User: The target is an Asp23/Gls24 family envelope stress response protein from Pseudonocardia.

Target sequence: MTSPDAPSAQPGTSAPRETAEAVAAAVLAHPEVERLDGGPFGAVASYLPGHRLLGVRVGGPGEPTEVAVVVRFGTPLPALADEVAARVRAVLGPVPVDVTFADVVLPAAAEAC

Starting antibody Fv: VH: QVQLQQSDAELVKPGASVKISCKASGYTYTGVVIHWVKQKPEQGLEWIGYIYLGDGSTKYNEKFKGKATLTADKSSSTAYMQLNSLTSEDSAVYFCKMIPPAYWGQGTTLTVSS VL: DIVMTQSQKFMSTSLGNRVSVTCKASQNVDEFFAWFQQKPGQSPKTLIYSATSRHSGVPDRFTGSGSGTDFTLTINNVQSEDLAEYFCQQRFTGILTFGGGTKLEIK

Here is the predicted structure of the unmutated complex.
């Protein structure tokens, strides 16, 4: 039996900034997510040399990973939070995830009227 | 080491369909977004769409809806792009790319010739 | 759609010089921005991601700067192998758009 810590079919370990980018990409690919956002006062961000990645903060040991999103109106937010968290865990594994909804926007078709 | 291996070049007749593959390895298959990009000589890069390998959800550039269909096989970490009703305008090099960690496939040349 | 504009289609320089390639986004894209290098007959190679972070294996003479709408790739001490086309790209909403490219020639 392989060790419970042995990865299967997962990417190799990336630099911390590349890991935050992978989380961001997976979350942004959710059909109801419009964009990432830093949350209240920019509190959700990855701070790396000379830059930040708004909307994703990968947690250390014992800390949740935090994501903040702007989402499209329509999907009940508790269900959407679960779906976003699943996207985060698809990158990071079974970690705690906190999802913040920074804003809700109208669908583009409704705005065109 | 992350690699995106695309299928071989294709030479096809107008009106046919082709299916280009992009096998991703050296990484986890469940958190990967695969983008597809078209490049014609002297015309730059055009985004076609993406597929999320975790659940197969897709998004398309409106220009390519009806032309391109994106699918995936999660168990093999392979994304597919089918191009339909081919014309000479579809002759191009097609790339897959994975933004994190920002790798590009080697490209697949499609030649549509009568 | 977010339009990415590289106003300089061609640039020419000499070995050892410093050059700057510019890219302007039609709206704020924060740091969801990248630079790619493409040599003739090859696939693109990522140079800079997140606006200023060098990708693995990229020489430190390549630097990215800017955020929001105005971005610059600076190549210090230009080498003969830098003969290539340089593209910018944004991914602010997960949708990609690309600049038209800037061809760098070494005289």
């Amino acid at each position: 039996m392989t060790s419970p810590d042995a990865p299967s079919a997962q990417p190799g370990t990336s630099a911390p900034r590349e890991t935050a980018e992978a989380v961001a990409a997976a979350v942004l690919a959710h059909p109801e997510v419009e964009r990432l956002d830093g949350g209240p006062f920019g509190a959700v961000a990855s701070y790396l040399p000379g830059h930040r990645l708004l909307g994703v903060r990968v947690g250390g040991p014992g800390e949740p990973t935090e994501v903040a999103v702007v989402v499209r109106f329509g999907t009940p937010l508790p269900a959407l939070a679960d779906e976003v968290a699943a996207r985060v865990r698809a990158v990071l594994g079974p970690v705690p995830v906190d999802v913040t909804f920074a804003d809700v926007v109208l669908p583009a078709a409704a705005e065109a009227c | 080491q992350v690699q995106l291996q695309q299928s071989d070049a294709e030479l096809v007749k107008p009106g046919a369909s082709v299916k280009i593959s992009c096998k991703a390895s050296g990484y986890t298959y469940t958190g990967v977004v695969i983008h597809w990009v078209k490049q014609k000589p002297e015309q730059g890069l055009e985004w076609i769409g993406y597929i999320y390998l975790g659940d197969g959800s897709t998004k398309y550039n409106e220009k390519f809806k009806g032309k391109a269909t994106l699918t995936a096989d999660k168990s093999s970490s392979t994304a597919y792009m089918q191009l339909n009703s081919l014309t000479s305008e579809d002759s191009a090099v097609y790339f897959c790319k994975m933004i994190p960690p920002a790798y590009w496939g080697q490209g697949t040349t499609l030649t549509v010739s009568s | 759609d977010i339009v990415m504009t590289q106003s300089q289609k061609f640039m020419s320089t000499s070995l050892g010089n410093r050059v700057s390639v510019t890219c302007k986004a039609s709206q704020n894209v924060d740091e969801f921005f990248a630079w790619f290098q493409q040599k003739p007959g090859q696939s693109p190679k990522t140079l800079i991601y997140s606006a200023t972070s060098r990708h693995s294996g990229v020489p430190d003479r390549f630097t990215g700067s800017g955020s929001g709408t105005d971005f610059t790739l600076t190549i210090n001490n230009v080498q003969s192998e830098d003969l290539a086309e340089y593209f910018c790209q944004q991914r602010f909403t997960g949708i990609l758009t690309f600049g038209g490219g800037t061809k760098l020639e070494i005289k």

All structures and binding outcomes here come from computation, not measurement. Each chain is numbered sequentially; H: and L: mark the heavy and light chains, and unprefixed residues are the target's.

What does H: proline 100 to glycine do?

Expert: It is predicted to be beneficial and becomes the running best. In CDR-H3, the proline rests against the target's helical Glu21, Ala22 and Ala25, whereas glycine only grazes that helix. H:Ser57 loses its hydrogen bond to Arg87, but L:Asp30 reaches Leu54 and L:Arg91 reaches Leu28. Removing the ring may let the antibody settle more comfortably.

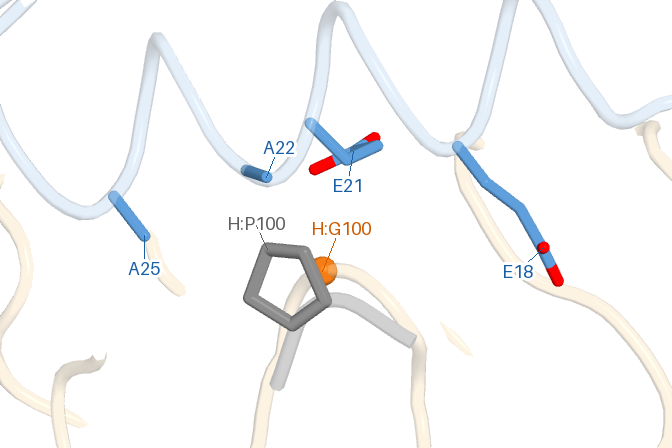
H: proline 100 to glycine near Glu21, Ala22 and Ala25, with the old side chain gray, the new orange and target residues blue. In every panel, a dashed line is a polar contact in that particular model; the text follows the consensus of the predictions, so the two can differ.

User: What about H: tyrosine 29 to phenylalanine with H: glycine 100 to valine?

Expert: The calculation disfavors the pair. H:Phe29 in CDR-H1 keeps Ala22 and Val91 and adds Glu18 and Thr19, while H:Val100 presses on Glu21 and Ala22. However, the backbone hydrogen bond between H:Gly31 and Ala90 disappears, so the extra packing may cost a better fit nearby.

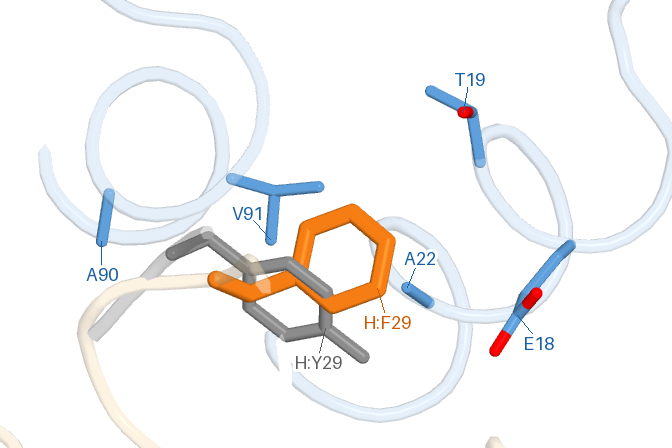
H: tyrosine 29 to phenylalanine near Glu18, Thr19, Ala22 and Val91.

User: And H: threonine 30 to aspartate with H: tyrosine 52 to leucine?

Expert: This variant is predicted to impair binding severely, and its placement becomes uncertain. H:Thr30 normally hydrogen-bonds to the Ala90 backbone, and H:Tyr52 in CDR-H2 lies against Ala26 and Arg87. Either a charge beside that backbone or the missing ring could be responsible.

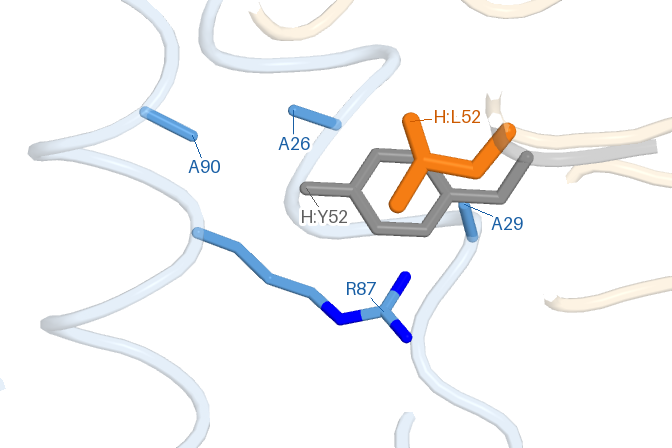
H: tyrosine 52 to leucine near Ala26, Ala29 and Arg87.

User: How does H: glycine 100 to arginine fare with L: phenylalanine 92 to leucine?

Expert: It is strongly disfavored, with no reliable bound arrangement. Arginine may be too bulky beside the helix despite the nearby glutamates, and leucine removes the CDR-L3 ring that leans on Arg35. Their effects cannot be separated.

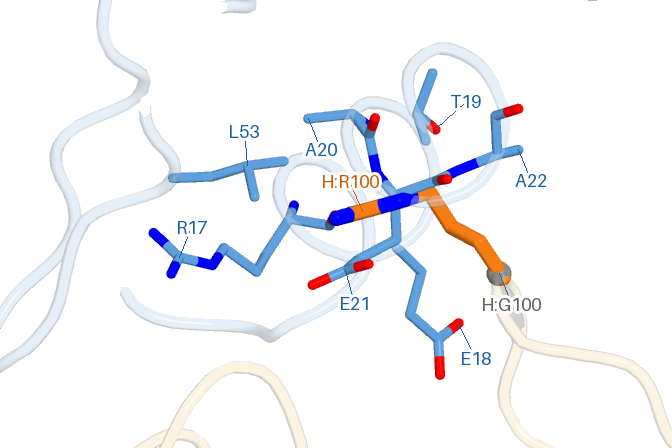
H: glycine 100 to arginine, overlaid on the earlier pose near Glu18, Glu21 and Ala22.

User: What about H: threonine 30 to tryptophan plus L: threonine 93 to histidine?

Expert: The pair is predicted to be highly deleterious, and the model cannot place it with confidence. Tryptophan replaces a small hydrogen-bonding side chain at Ala90, while histidine enlarges a residue that just brushes Leu28, Glu34 and Arg35. Crowding at either site is plausible.

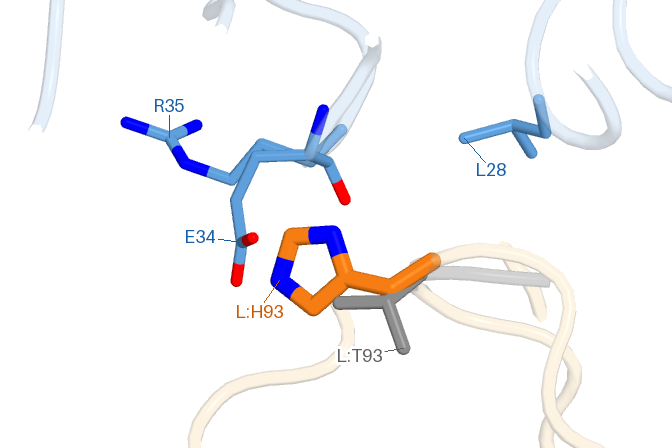
L: threonine 93 to histidine, overlaid on the earlier pose near Leu28, Glu34 and Arg35.

User: And L: tyrosine 49 to alanine with L: threonine 93 to phenylalanine?

Expert: Predicted binding is greatly impaired, and no dependable complex emerges. Alanine removes a framework ring covering Arg17, Glu18 and Glu21, and phenylalanine again adds bulk at L:93, possibly more than fits.

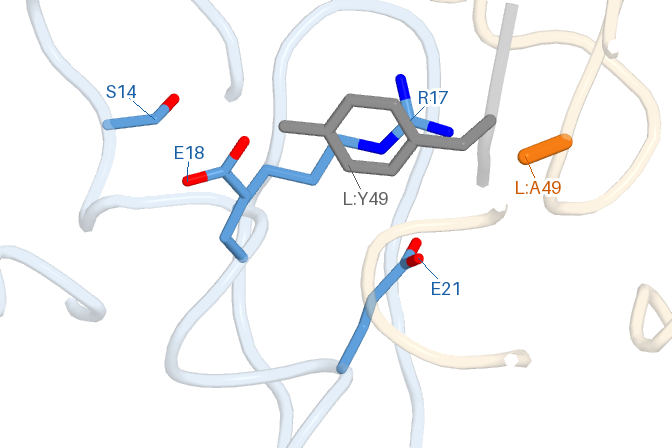
L: tyrosine 49 to alanine near Arg17, Glu18 and Glu21.

User: What does H: tyrosine 52 to arginine do alone?

Expert: The calculation strongly disfavors it and finds no trustworthy pose. The flat ring suits Ala26 and the long side chain of Arg87. Arginine probably forfeits that packing while bringing two positive charges together.

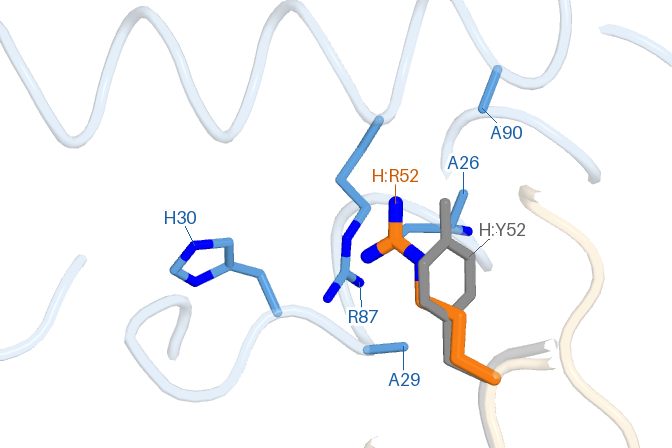
H: tyrosine 52 to arginine, overlaid on the earlier pose near Ala26 and Arg87.

User: And L: tyrosine 49 to serine?

Expert: It is predicted to be about neutral, so the running best stays. Serine gives up Arg17, Glu18 and Glu21 and makes no lasting contact. The ring seems dispensable in this background, which casts suspicion on L:Phe93 in the earlier pair.

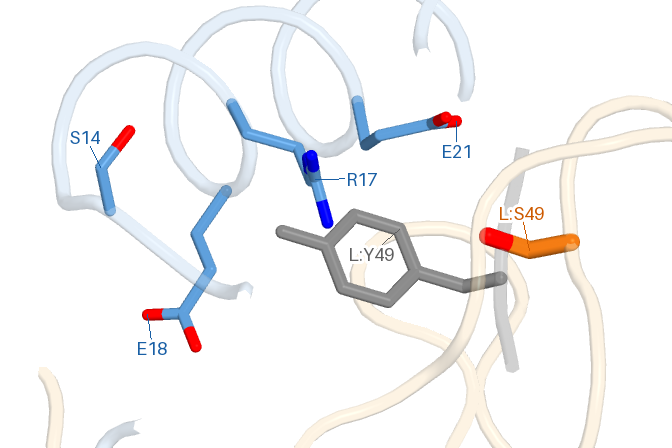
L: tyrosine 49 to serine near Arg17, Glu18 and Glu21.

User: What about L: tyrosine 49 to arginine?

Expert: This too is predicted to be neutral and is not kept. Arginine packs along Glu18 and Glu21 and forms a salt bridge with the latter, but the Arg17 contact goes. Pairing charges here brings no net gain.

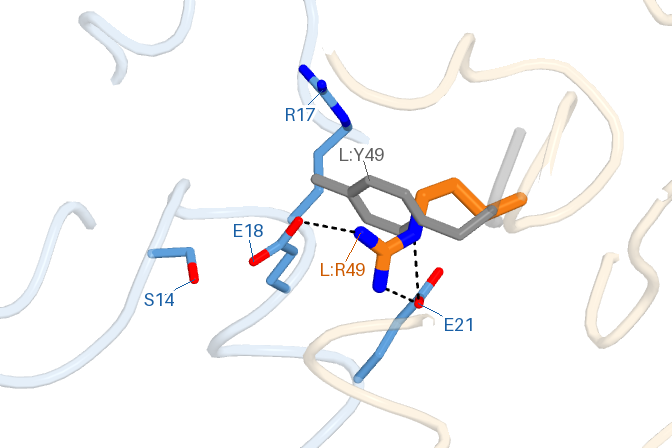
L: tyrosine 49 to arginine near Arg17, Glu18 and Glu21.

User: How about H: alanine 102 to glutamine with L: phenylalanine 92 to tyrosine?

Expert: Together they are predicted to improve binding, and both join the running best. Where alanine made no stable contact, H:Gln102 reaches from CDR-H3 to pack against and hydrogen-bond with Glu21, which loses its bond to L:Ser50. L:Tyr92 preserves the ring on Arg35, and H:Ile99 now meets Ala25. Neither mutation can take the credit alone.

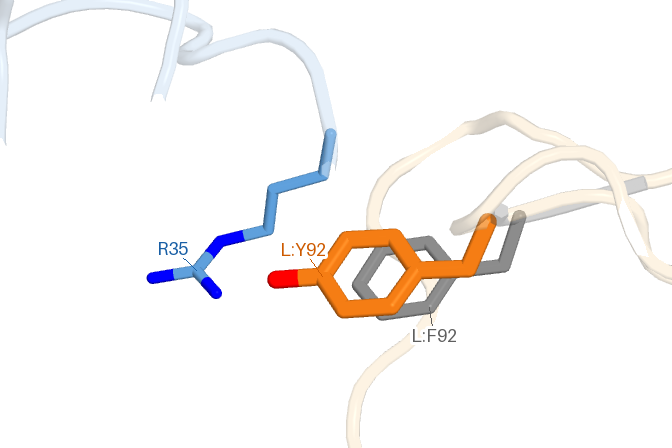
L: phenylalanine 92 to tyrosine beside Arg35.

User: And H: lysine 59 to threonine with H: isoleucine 99 to tyrosine?

Expert: The variant is predicted to be deleterious. Threonine removes a positive charge near Arg72, which looks helpful, and tyrosine still touches Ala25. But H:Gln102 loses its hydrogen bond to Glu21, perhaps because the larger ring disturbs CDR-H3.

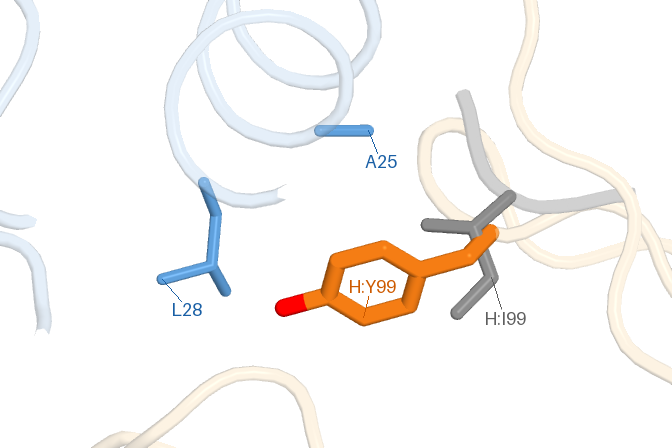
H: isoleucine 99 to tyrosine near Ala25 and Leu28.

User: What about H: tyrosine 29 to isoleucine with H: proline 101 to histidine?

Expert: These are predicted to impair binding. Isoleucine loses the tyrosine's hold on Ala22 and Val91, and histidine only skims Glu18, where proline packed. The H:Thr30 backbone bond to Ala90 and the H:Gln102 bond to Glu21 also go, suggesting that both loops fit less well.

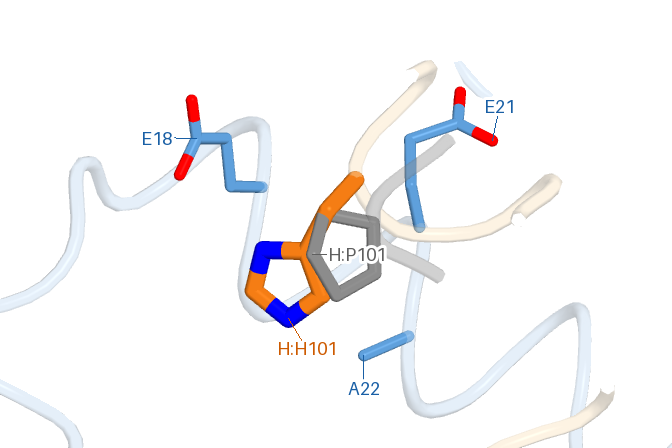
H: proline 101 to histidine near Glu18, Glu21 and Ala22.

User: And L: glutamate 31 to aspartate with L: tyrosine 49 to asparagine?

Expert: The calculation disfavors them. CDR-L1 position 31 touches the target lightly either way, but asparagine gives up most of the tyrosine's packing and the hydrogen bond it now makes to the Glu18 backbone. The antibody shifts, and H:Gln102 loses its Glu21 bond. L:Tyr49 may matter more in this background, though the aspartate could contribute.

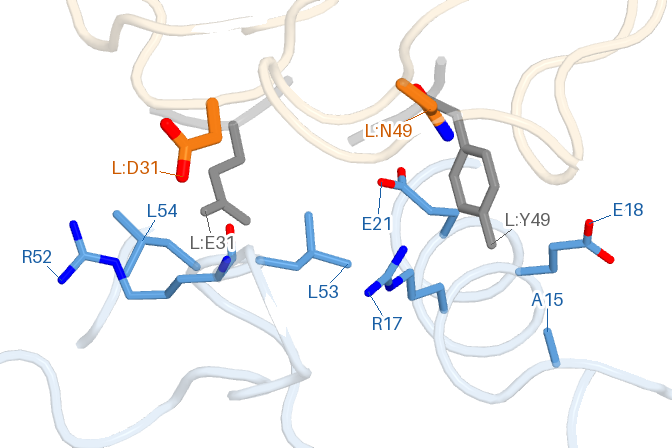
L: glutamate 31 to aspartate and L: tyrosine 49 to asparagine, near Glu18, Glu21 and Arg52.

User: What does H: threonine 30 to asparagine do?

Expert: It is predicted to be neutral, leaving the running best unchanged. The backbone-to-backbone bond with Ala90 survives, and packing replaces the threonine's other hydrogen bond. A modest, uncharged side chain seems sufficient.

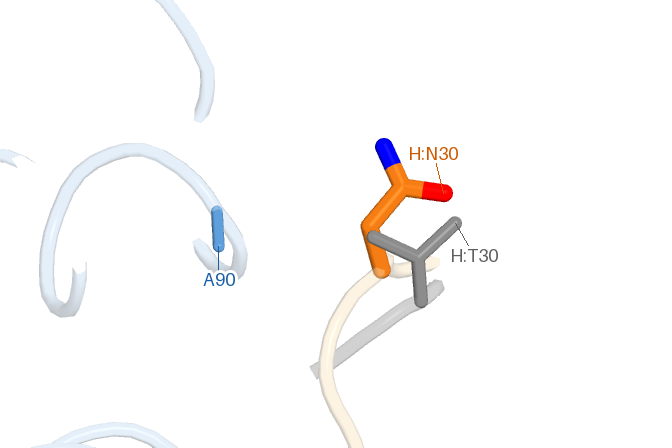
H: threonine 30 to asparagine beside Ala90.

User: What about returning H: glycine 100 to proline?

Expert: That is predicted to be strongly deleterious. Proline regains Ala22 and Ala25, but the antibody moves: H:Ile99 leaves Ala25, H:Pro101 leaves Glu18, and H:Gln102 loses its Glu21 bond. Glycine apparently lets its neighbors reach the helix.

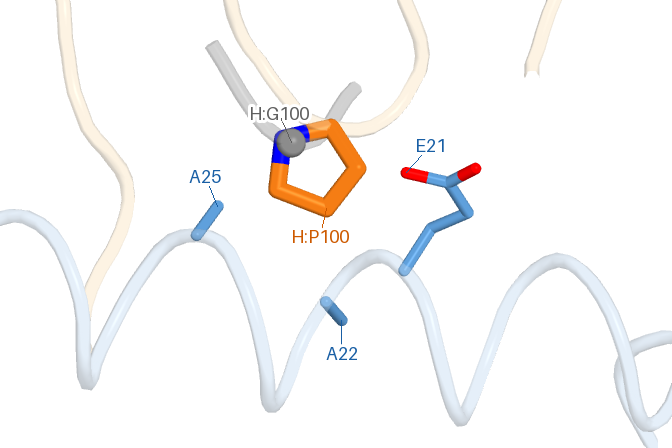
H: glycine 100 to proline near Glu21, Ala22 and Ala25.

User: And L: threonine 93 to glycine?

Expert: It is disfavored by the calculation. Both residues only brush Leu28, Glu34 and Arg35, so the contacts do not explain why. Glycine may make CDR-L3 too flexible.

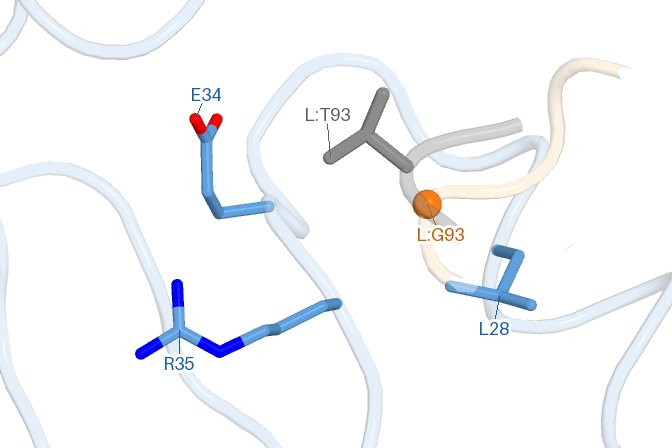
L: threonine 93 to glycine near Leu28, Glu34 and Arg35.

User: How does L: arginine 91 to methionine fare?

Expert: It is predicted to improve binding and becomes the running best. This CDR-L3 position trades a salt bridge with Glu21 for packing on Ala25, and Glu21 gains a hydrogen bond to the H:Gly100 backbone. A flexible, nonpolar side chain probably suits the alanine-rich surface while freeing the glutamate for another partner.

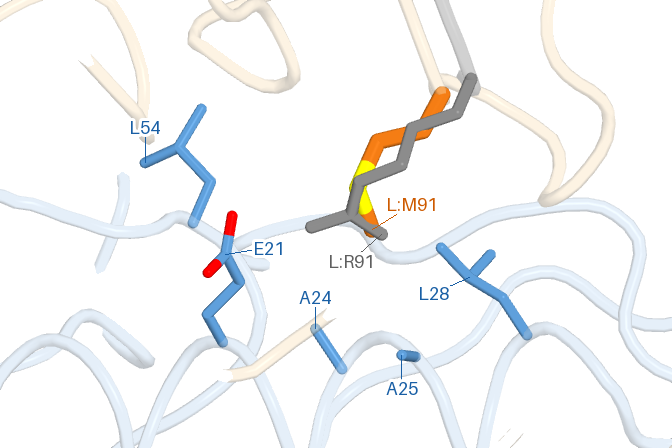
L: arginine 91 to methionine near Glu21, Ala25 and Leu28.

User: Which design is best overall, and what does this target want?

Expert: The best carries H:Gly100, H:Gln102, L:Met91 and L:Tyr92. It is predicted to bind far better than the start, with a confidently modelled interface.

Its sequence: VH: QVQLQQSDAELVKPGASVKISCKASGYTYTGVVIHWVKQKPEQGLEWIGYIYLGDGSTKYNEKFKGKATLTADKSSSTAYMQLNSLTSEDSAVYFCKMIGPQYWGQGTTLTVSS VL: DIVMTQSQKFMSTSLGNRVSVTCKASQNVDEFFAWFQQKPGQSPKTLIYSATSRHSGVPDRFTGSGSGTDFTLTINNVQSEDLAEYFCQQMYTGILTFGGGTKLEIK

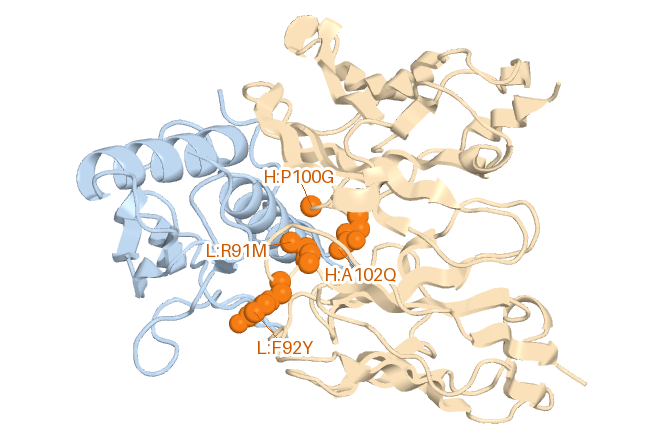
The final complex, with the target pale blue, the binder pale orange and side chains that differ from the start as orange spheres.

The predictions favor a close fit along the target helix from Arg17 to Ala29. Its alanines suit nonpolar or aromatic partners: H:Val33, H:Ile99 and L:Met91 at Ala25, H:Tyr29 at Ala22, and H:Tyr50 and H:Tyr52 at Ala29. Glu21 is best served by uncharged hydrogen-bond donors, H:Gln102 and the backbone of H:Gly100, with H:Pro101 and L:Tyr49 covering Glu18.

On one flank, the calculation favors keeping H:Tyr52 and the H:Asp55 salt bridge at Arg87, with a small uncharged residue at H:30 whose backbone bonds to Ala90. On the other, L:Tyr92 packs against and hydrogen-bonds to Arg35, with threonine preferred at L:93.

The clearest things to avoid are proline at H:100, arginine at H:52 and glycine at L:93. Bulky replacements at H:30, H:99, H:100 and L:93 are also suspect, though they appear only in paired mutations.